# Fitting a nanobody to a bacterial HicB-like antitoxin

A surface that mixes charged and oily side chains poses a chemical problem: a binder has to cover the nonpolar parts without stranding the charges away from water. The target here, a bacterial HicB-like antitoxin domain-containing protein, has such a surface, with leucine, phenylalanine and tyrosine among glutamates and lysines.

Target sequence: MVVDIVIKKAIDGFSAEIPSIKGCESWAHDEETALEKILELASFYLKLPKDKFKLDKARKEEDTIIYKLIFHKS

Starting nanobody (VHH, 118 residues): EVQLVESGGGLVQPGGSLTLSCAASGFTSSIQIMAWYRQAPGKKRELVAGIARNGVTRYMDSVKGRFTISRDNAKNSVYLQMNSLRAEDTAVYYCAATAFTPGITDYWGQGTLVTVSS

The predicted pose of the binder on its target:
């Protein structure tokens, strides 16, 4: 299964979300922290430990960074 | 910083009920997930139940249908209603919070003992 993580740069930091999971969003002052926060939320919402995730950085455009979050649900 | 204080533990007979409470104080607006863990003697600490800020819950399989986690955001508190208690539920129960400032930080309470025994 694959979901998108969308990270957007703003003037005061970075927002992160998984659009396919309602309410799964975070914010941080830097990209790495925003990514780690959204992965922690994804682990909770998907009921999977983070070591079951694979992360692929798909694209970086202007103010938007998209990661593919890859996981297998039994 | 976030501080967590548990209460409600005690001795109960099999089939009985208890309500655990956890009150959070400090920078509580940063808390995204609150959870109960437990640790029995000689065993690893395990997740019992968790609740996200938006109300989504997670339970370990052995407690589903018996335990209910709830959250009172106005009081910054989380509750664990434990029904149909069994001897294997005997453990120290810890409140935990995952907060997202300035990074990802897990906070832990001191623990409250639940003993299920005749």
């Amino acid at each position: 299964m694959v979901v998108d993580i969308v990270i957007k740069k703003a003037i005061d930091g970075f927002s992160a979300e998984i659009p396919s999971i309602k309410g799964c969003e975070s914010w941080a002052h830097d990209e790495e922290t925003a990514l780690e926060k959204i992965l922690e939320l994804a682990s909770f919402y998907l009921k999977l430990p983070k070591d079951k995730f694979k992360l692929d950085k798909a694209r970086k455009e202007e103010d938007t960074i998209i990661y593919k979050l890859i996981f297998h649900k039994s | 910083e976030v501080q967590l204080v548990e209460s409600g533990g005690g001795l109960v007979q099999p089939g009985g009920s208890l309500t655990l409470s956890c009150a959070a104080s400090g920078f509580t607006s940063s808390i995204q997930i609150m959870a109960w863990y437990r640790q029995a003697p000689g065993k690893k600490r395990e997740l019992v139940a968790g609740i996200a800020r938006n109300g989504v819950t997670r339970y370990m399989d052995s407690v589903k249908g018996r335990f209910t986690i709830s959250r009172d955001n106005a009081k910054n508190s989380v509750y664990l209603q434990m029904n149909s208690l069994r001897a294997e539920d005997t453990a120290v129960y810890y409140c935990a919070a995952t907060a997202f400032t300035p990074g990802i930080t897990d906070y832990w309470g001191q623990g409250t003992l639940v003993t299920v025994s005749s």

All structures and binding outcomes here are computed predictions, and none is measured in an experiment. Residues are numbered sequentially along each chain, not by an antibody scheme, and CDR1 to CDR3 are the binder's variable loops. A script chooses the mutations and applies them to the running best. At first that is the starting design, which has no reliable predicted position on the target.

## 1. Positions 33 and 104

The binder's isoleucine 33 (CDR1) goes to tryptophan and isoleucine 104 (CDR3) to histidine. Neither has known contacts. Following these mutations, the target is predicted to be bound worse than by the running best. The two new rings bring no dependable pose, so no contact explains the loss.

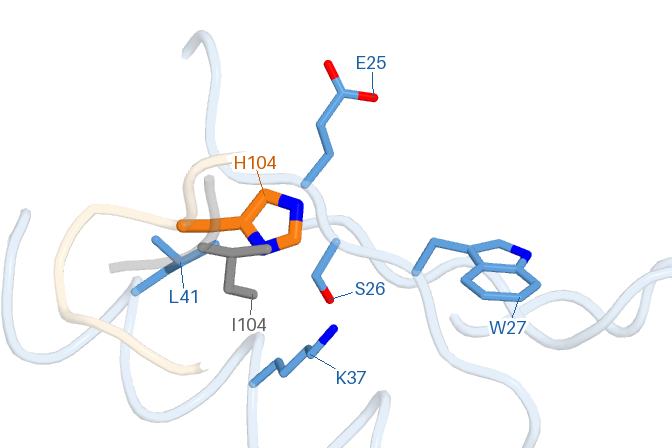
Binder isoleucine 104 (gray) to histidine (orange), with the old binder overlaid on the new pose and target Glu25, Ser26, Trp27, Lys37 and Leu41 in blue. Only one of the repeated predictions is pictured each time, with dashes for its possible hydrogen bonds; only those that persist from model to model count as bonds in the text.

## 2. Positions 54 and 104

On the same unplaced binder, asparagine 54 (CDR2) and isoleucine 104 both go to leucine. The predicted verdict is a probable loss in affinity. One mutation removes a polar amide and the other only moves a branch point, but their effects cannot be separated.

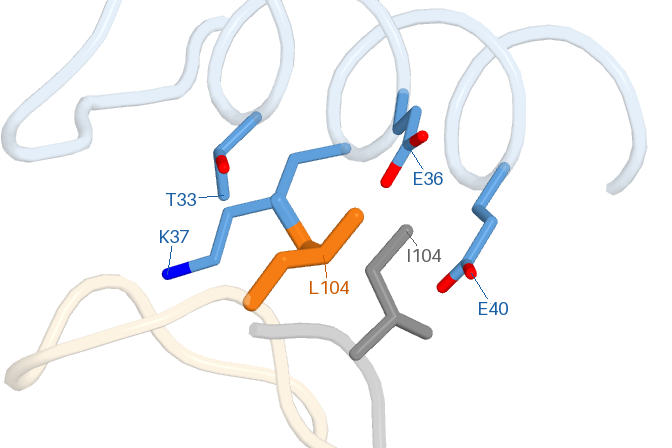
Binder isoleucine 104 to leucine, with target Thr33, Glu36, Lys37 and Glu40.

## 3. Positions 52 and 100

Alanine 52 (CDR2) goes to tryptophan and phenylalanine 100 (CDR3) to aspartate, at binder positions with no assigned partners. The variant shows reduced predicted binding. Either the added bulk or the trade of a ring for a charge could be responsible, and the pose is too uncertain to tell.

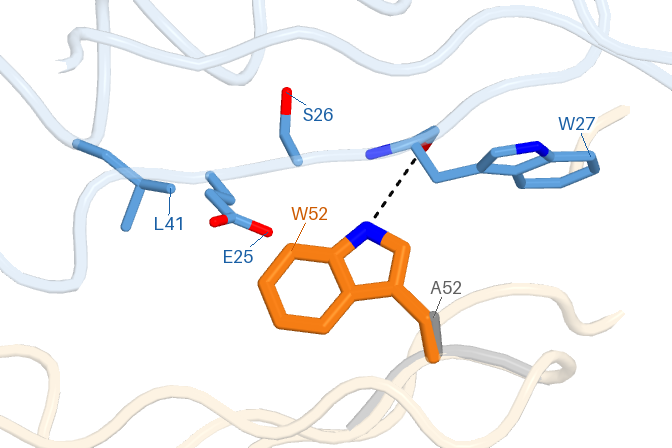
Binder alanine 52 to tryptophan, overlaid in the new pose, with target Glu25, Ser26, Trp27 and Leu41.

## 4. Positions 33 and 51

The binder's isoleucine 33 goes to glutamate and isoleucine 51 (CDR2) to leucine, both without established contacts. Adding these mutations is expected to make binding weaker. The new charge is the bigger chemical change, though no trustworthy structure ties it to the loss.

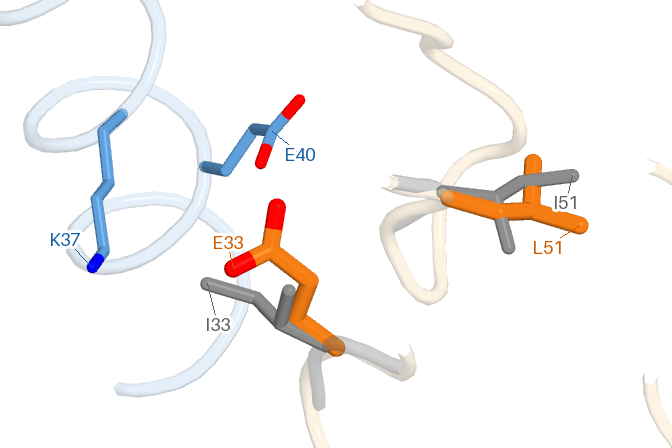
Binder isoleucine 33 to glutamate and isoleucine 51 to leucine, overlaid in the new pose, with target Lys37 and Glu40.

## 5. Positions 50 and 104

Glycine 50 (CDR2) goes to isoleucine and isoleucine 104 to tyrosine, enlarging two binder residues whose partners are unknown. The target is predicted to be held less well than by the running best. Filling the space beside a glycine may crowd the loop, but the placement remains unresolved.

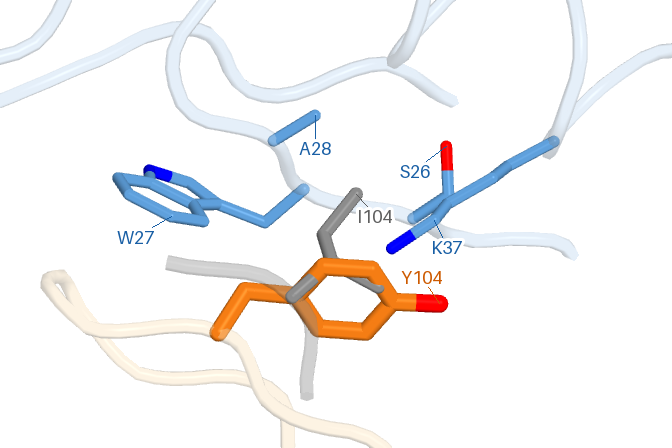
Binder isoleucine 104 to tyrosine, overlaid in the new pose, with target Ser26, Trp27, Ala28 and Lys37.

## 6. Positions 56 and 58

In the binder's CDR2, which has no defined contacts, valine 56 goes to tyrosine and arginine 58 to proline. The prediction reads as a loss in affinity, again without a settled pose. Proline restricts the backbone and removes a hydrogen-bond donor, which may contribute.

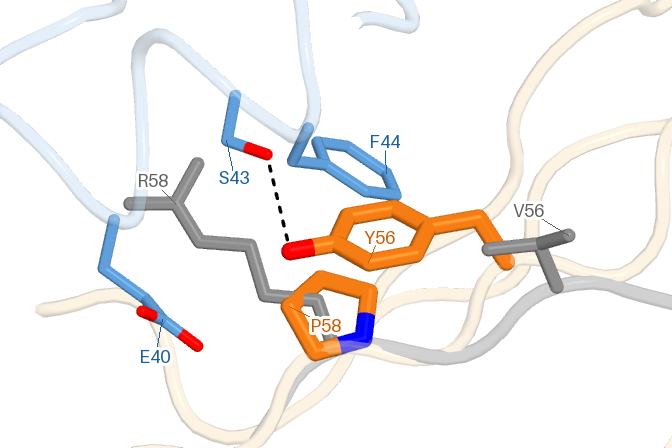
Binder valine 56 to tyrosine and arginine 58 to proline, overlaid in the new pose, with target Glu40, Ser43 and Phe44.

## 7. Positions 58 and 104

The binder's arginine 58 goes to valine and isoleucine 104 to asparagine, with no prior contacts to go on. This variant shows reduced binding in the model. It gives up reach and charge at one position and nonpolar surface at the other, and it still docks ambiguously.

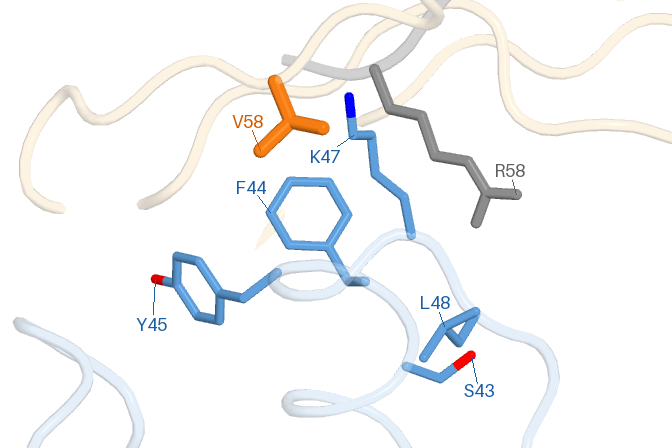
Binder arginine 58 to valine, with target Ser43, Phe44, Tyr45, Lys47 and Leu48.

## 8. Positions 54 and 56

Asparagine 54 goes to isoleucine and valine 56 to alanine in the binder's still unplaced CDR2. The pair is expected to weaken binding, and the structure offers no explanation. As in variant 2, an oily residue at 54 accompanies a loss, though neither variant tests it alone.

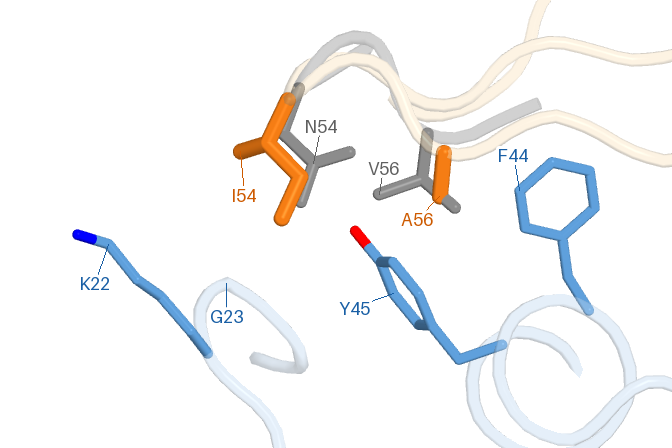
Binder asparagine 54 to isoleucine and valine 56 to alanine, with target Lys22, Gly23, Phe44 and Tyr45.

## 9. Positions 58 and 100

The binder's arginine 58 goes to asparagine and phenylalanine 100 to leucine, neither with identified partners. The target is predicted to be bound about as well as by the running best, which stays unchanged. Leucine may preserve enough of the ring's oily character, but a tie between two uncertain complexes is weak evidence.

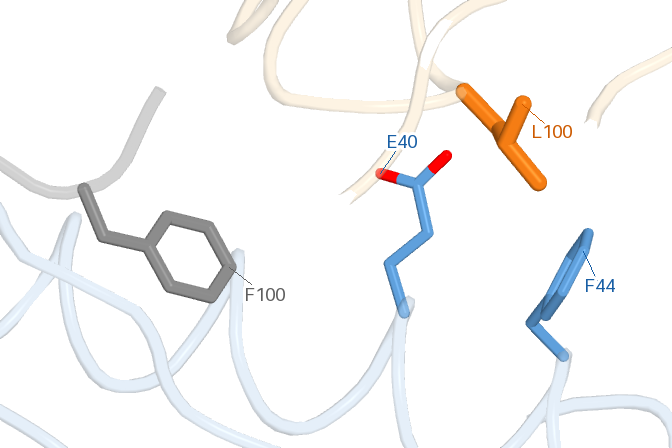
Binder phenylalanine 100 to leucine, overlaid in the new pose, with target Glu40 and Phe44.

## 10. Positions 33 and 58

Isoleucine 33 goes to leucine and arginine 58 to tryptophan, at binder positions whose contacts are undetermined. The computed result points to lower affinity. Offering a large aromatic surface does not settle the pose, and the cause of the loss is unclear.

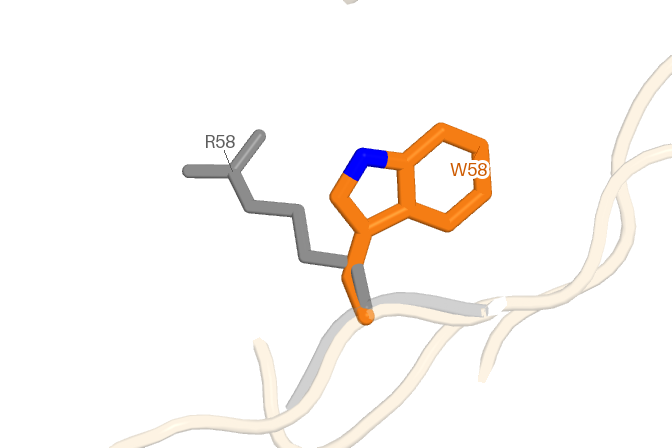
Binder arginine 58 to tryptophan, overlaid in the new pose, with no target residue near enough to draw.

## 11. Positions 54 and 103

The binder's asparagine 54 goes to aspartate and glycine 103 (CDR3) to tyrosine. Neither original residue has a known partner. The variant shows greatly improved predicted binding and becomes the running best.

The binder now takes a defined position. Its Asp54 hydrogen-bonds to and rests against target Tyr45, while its Tyr103 only grazes target Thr33 and Lys37. The hydrogen bond may help locate CDR2, and replacing a flexible glycine may steady CDR3. Since the mutations arrive together, neither can take the credit alone.

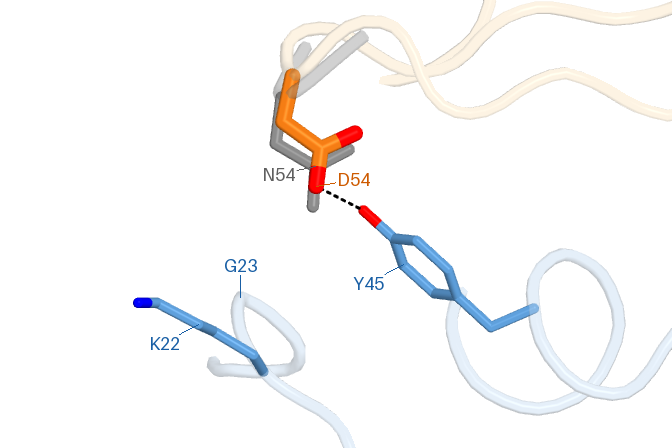
Binder asparagine 54 to aspartate, with target Lys22, Gly23 and Tyr45.

## 12. Positions 54 and 106

The binder's aspartate 54, hydrogen-bonded to target Tyr45, goes to glycine. Its aspartate 106 (CDR3), which has no lasting target contact, goes to lysine. Adding these mutations is predicted to make binding tighter, and both are carried forward.

Gly54 makes no consistent contact, binder Val56 loses its packing against target Phe44, and Lys106 just brushes target Glu40. These contacts hardly explain a gain. Removing two acids and adding a base may ease repulsion from the target's glutamates. The bond from Asp54 appears dispensable, at least in this combination.

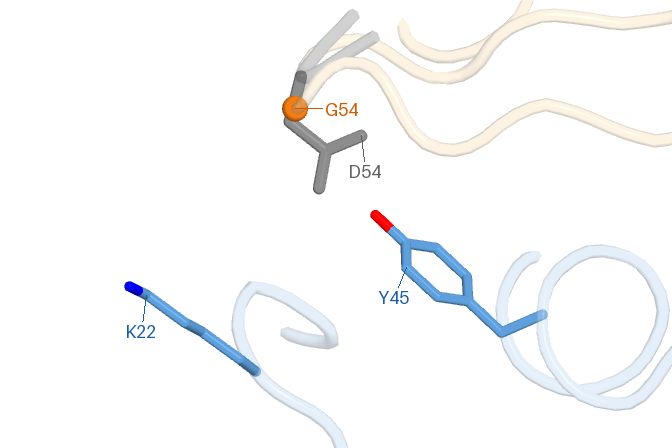
Binder aspartate 54 to glycine, with target Lys22 and Tyr45.

## 13. Positions 51 and 100

The binder's isoleucine 51, in light contact with target Phe44, goes to valine. Its phenylalanine 100, seated against target Ser26, Lys37 and Leu41, goes to arginine. Following these mutations, the target is predicted to be bound far worse than by the running best.

The binder can no longer be placed reliably. A phenyl ring suits a leucine and the carbon chain of a lysine, whereas arginine would bring a like charge close to target Lys37. That is the likelier cause, although the valine may contribute.

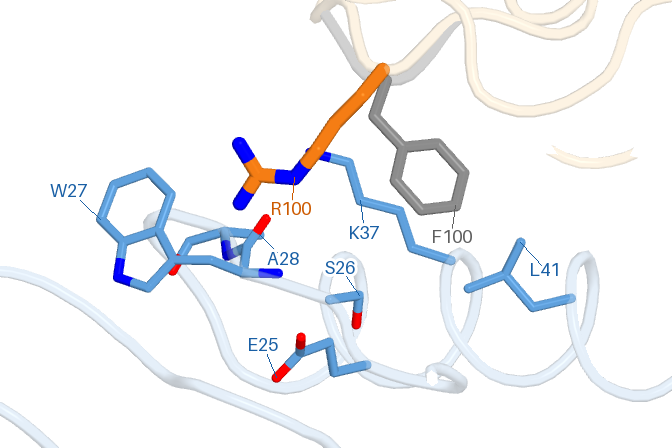
Binder phenylalanine 100 to arginine, overlaid on the earlier pose, with target Glu25, Ser26, Trp27, Ala28, Lys37 and Leu41.

## 14. Positions 100 and 104

The binder's phenylalanine 100, lying against target Ser26, Lys37 and Leu41, goes to glutamine. Its isoleucine 104, against target Glu36 and Lys37, goes to glutamate. The prediction indicates a large loss in affinity.

Gln100 hydrogen-bonds to the backbone of target Glu25 and Trp27 and still leans on Ser26. Binder Glu104 and Ala99 use their backbones to hydrogen-bond to target Lys37, while binder Gln32 bonds to the backbone of target Glu25 and meets Leu41. The new bonds apparently cannot repay the lost nonpolar packing, perhaps because polar groups must shed water to form them.

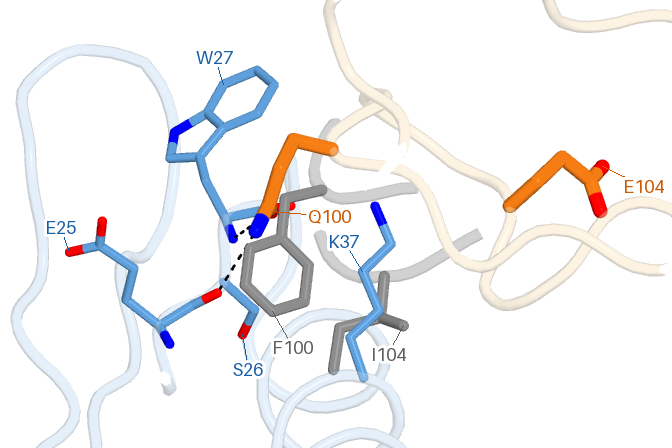
Binder phenylalanine 100 to glutamine and isoleucine 104 to glutamate, overlaid in the new pose, with target Glu25, Ser26, Trp27 and Lys37.

## 15. Positions 56 and 102

The binder's valine 56, which skims target Phe44 and Tyr45, goes to serine. Its proline 102 (CDR3), in slight contact with target Thr33 and Lys37, goes to arginine. The variant shows improved modelled binding and becomes the running best.

Ser56 settles against target Tyr45, and Arg102 keeps only the marginal contacts of the proline. Binder Ile104 now also reaches target Glu40. The smaller serine may fit the ring more closely, or removing proline may let CDR3 adjust. Extra positive charge could also suit the acidic side of the target helix.

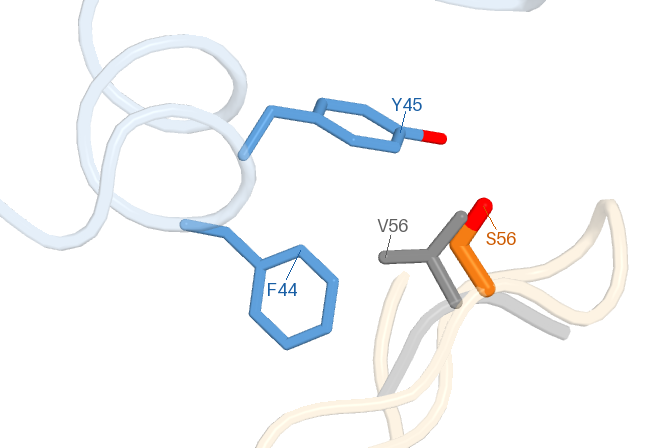
Binder valine 56 to serine, with target Phe44 and Tyr45.

## 16. Positions 52 and 104

The binder's alanine 52, tucked against target Phe44 and Tyr45, goes to methionine. Its isoleucine 104, spanning target Glu36, Lys37 and Glu40, goes to lysine. These mutations are expected to make binding much weaker.

No credible pose survives. Methionine may be too long for the space beside the two rings. Lysine might pair with the target's glutamates, but it would also approach Lys37 and give up isoleucine's compact nonpolar surface.

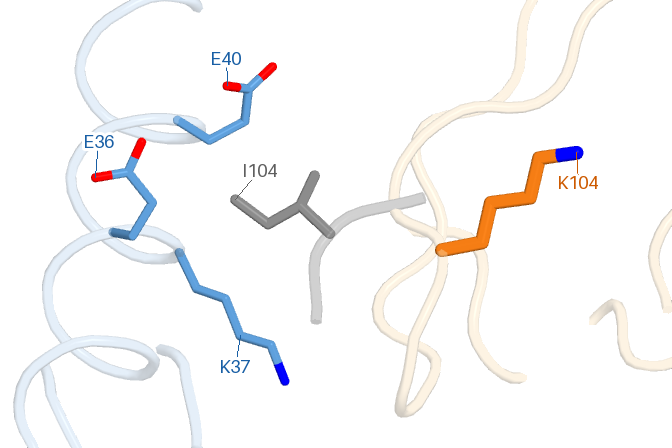
Binder isoleucine 104 to lysine, overlaid on the earlier pose, with target Glu36, Lys37 and Glu40.

## 17. Positions 58 and 102

The binder's arginine 58 goes to aspartate and arginine 102 to tyrosine. Arg58 hydrogen-bonds to the backbone of target Ser43 and lies along Phe44 and Lys47, while Arg102 scarcely reaches target Thr33 and Lys37. The computed verdict is a large drop in affinity.

Asp58 still meets target Phe44 and Lys47 but lacks the backbone bond, and Tyr102 rests on target His29. Aspartate is short and cannot replace arginine as a hydrogen-bond donor, which plausibly matters. The pair also makes the binder considerably more negative.

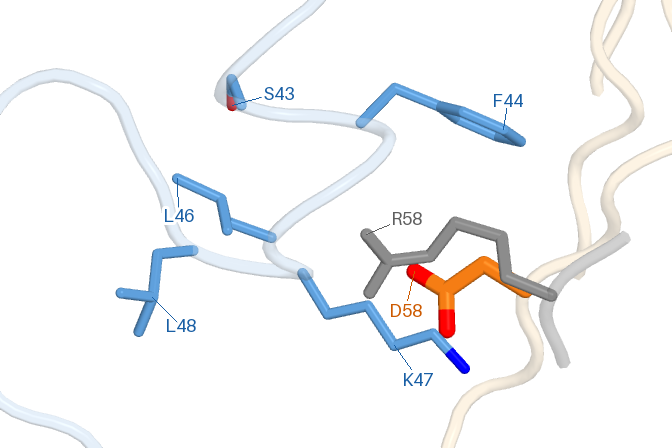
Binder arginine 58 to aspartate, with target Ser43, Phe44, Leu46, Lys47 and Leu48.

## 18. Positions 32 and 56

The binder's glutamine 32 (CDR1), just touching target Leu41, goes to asparagine. Its serine 56, against target Tyr45, returns to valine. The target is predicted to be bound far less well than by the running best.

Both new residues keep those contacts, but binder Phe100 loses its packing against target Ser26. A subtle shift in the loops is possible, though the contacts do not explain so large a loss.

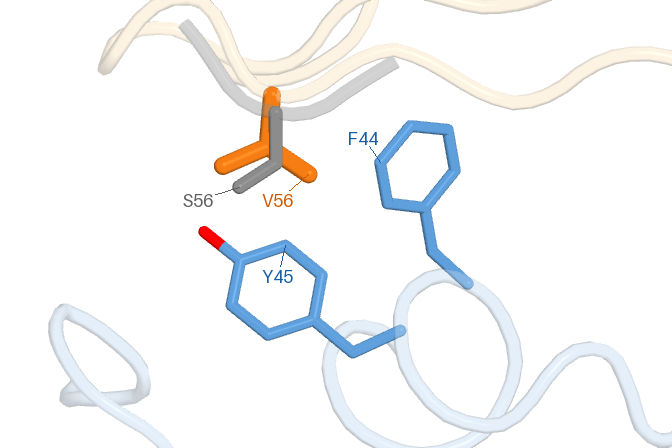
Binder serine 56 to valine, with target Phe44 and Tyr45.

## The overall best

Variant 15 is the best design. It carries asparagine 54 to glycine, valine 56 to serine, proline 102 to arginine, glycine 103 to tyrosine and aspartate 106 to lysine. It is predicted to bind far better than the start, with moderate confidence in the interface.

Final sequence: EVQLVESGGGLVQPGGSLTLSCAASGFTSSIQIMAWYRQAPGKKRELVAGIARGGSTRYMDSVKGRFTISRDNAKNSVYLQMNSLRAEDTAVYYCAATAFTRYITKYWGQGTLVTVSS

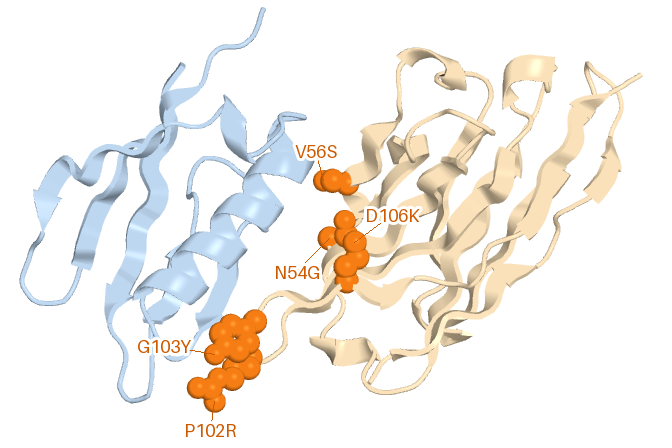
The final complex, with the target pale blue, the binder pale orange and side chains that differ from the start as orange spheres.

## What this target wants from a binder

Mutations come in pairs throughout, so the preferences of single positions are inferences.

The predictions favor nonpolar cover for the target helix. Binder Ile33 lies on target Leu41 and Phe44, binder Phe100 on target Ser26, Lys37 and Leu41, and binder Ile104 on target Glu36, Lys37 and Glu40. Small binder residues seem to suit the target's rings, with Ala52 against Phe44 and Tyr45, and Ser56 against Tyr45. Polar anchoring comes from a long donor, binder Arg58, reaching the backbone of target Ser43, and from the backbone of binder Thr101 bonding to target Lys37.

At the rim, the favored binder has Tyr103 and the positive residues Arg102 and Lys106, although all make only light contact. The predictions argue against bulk at binder position 52 and an acid at 58. Above all, they disfavor polar or charged side chains at 100 and 104, even when these add hydrogen bonds.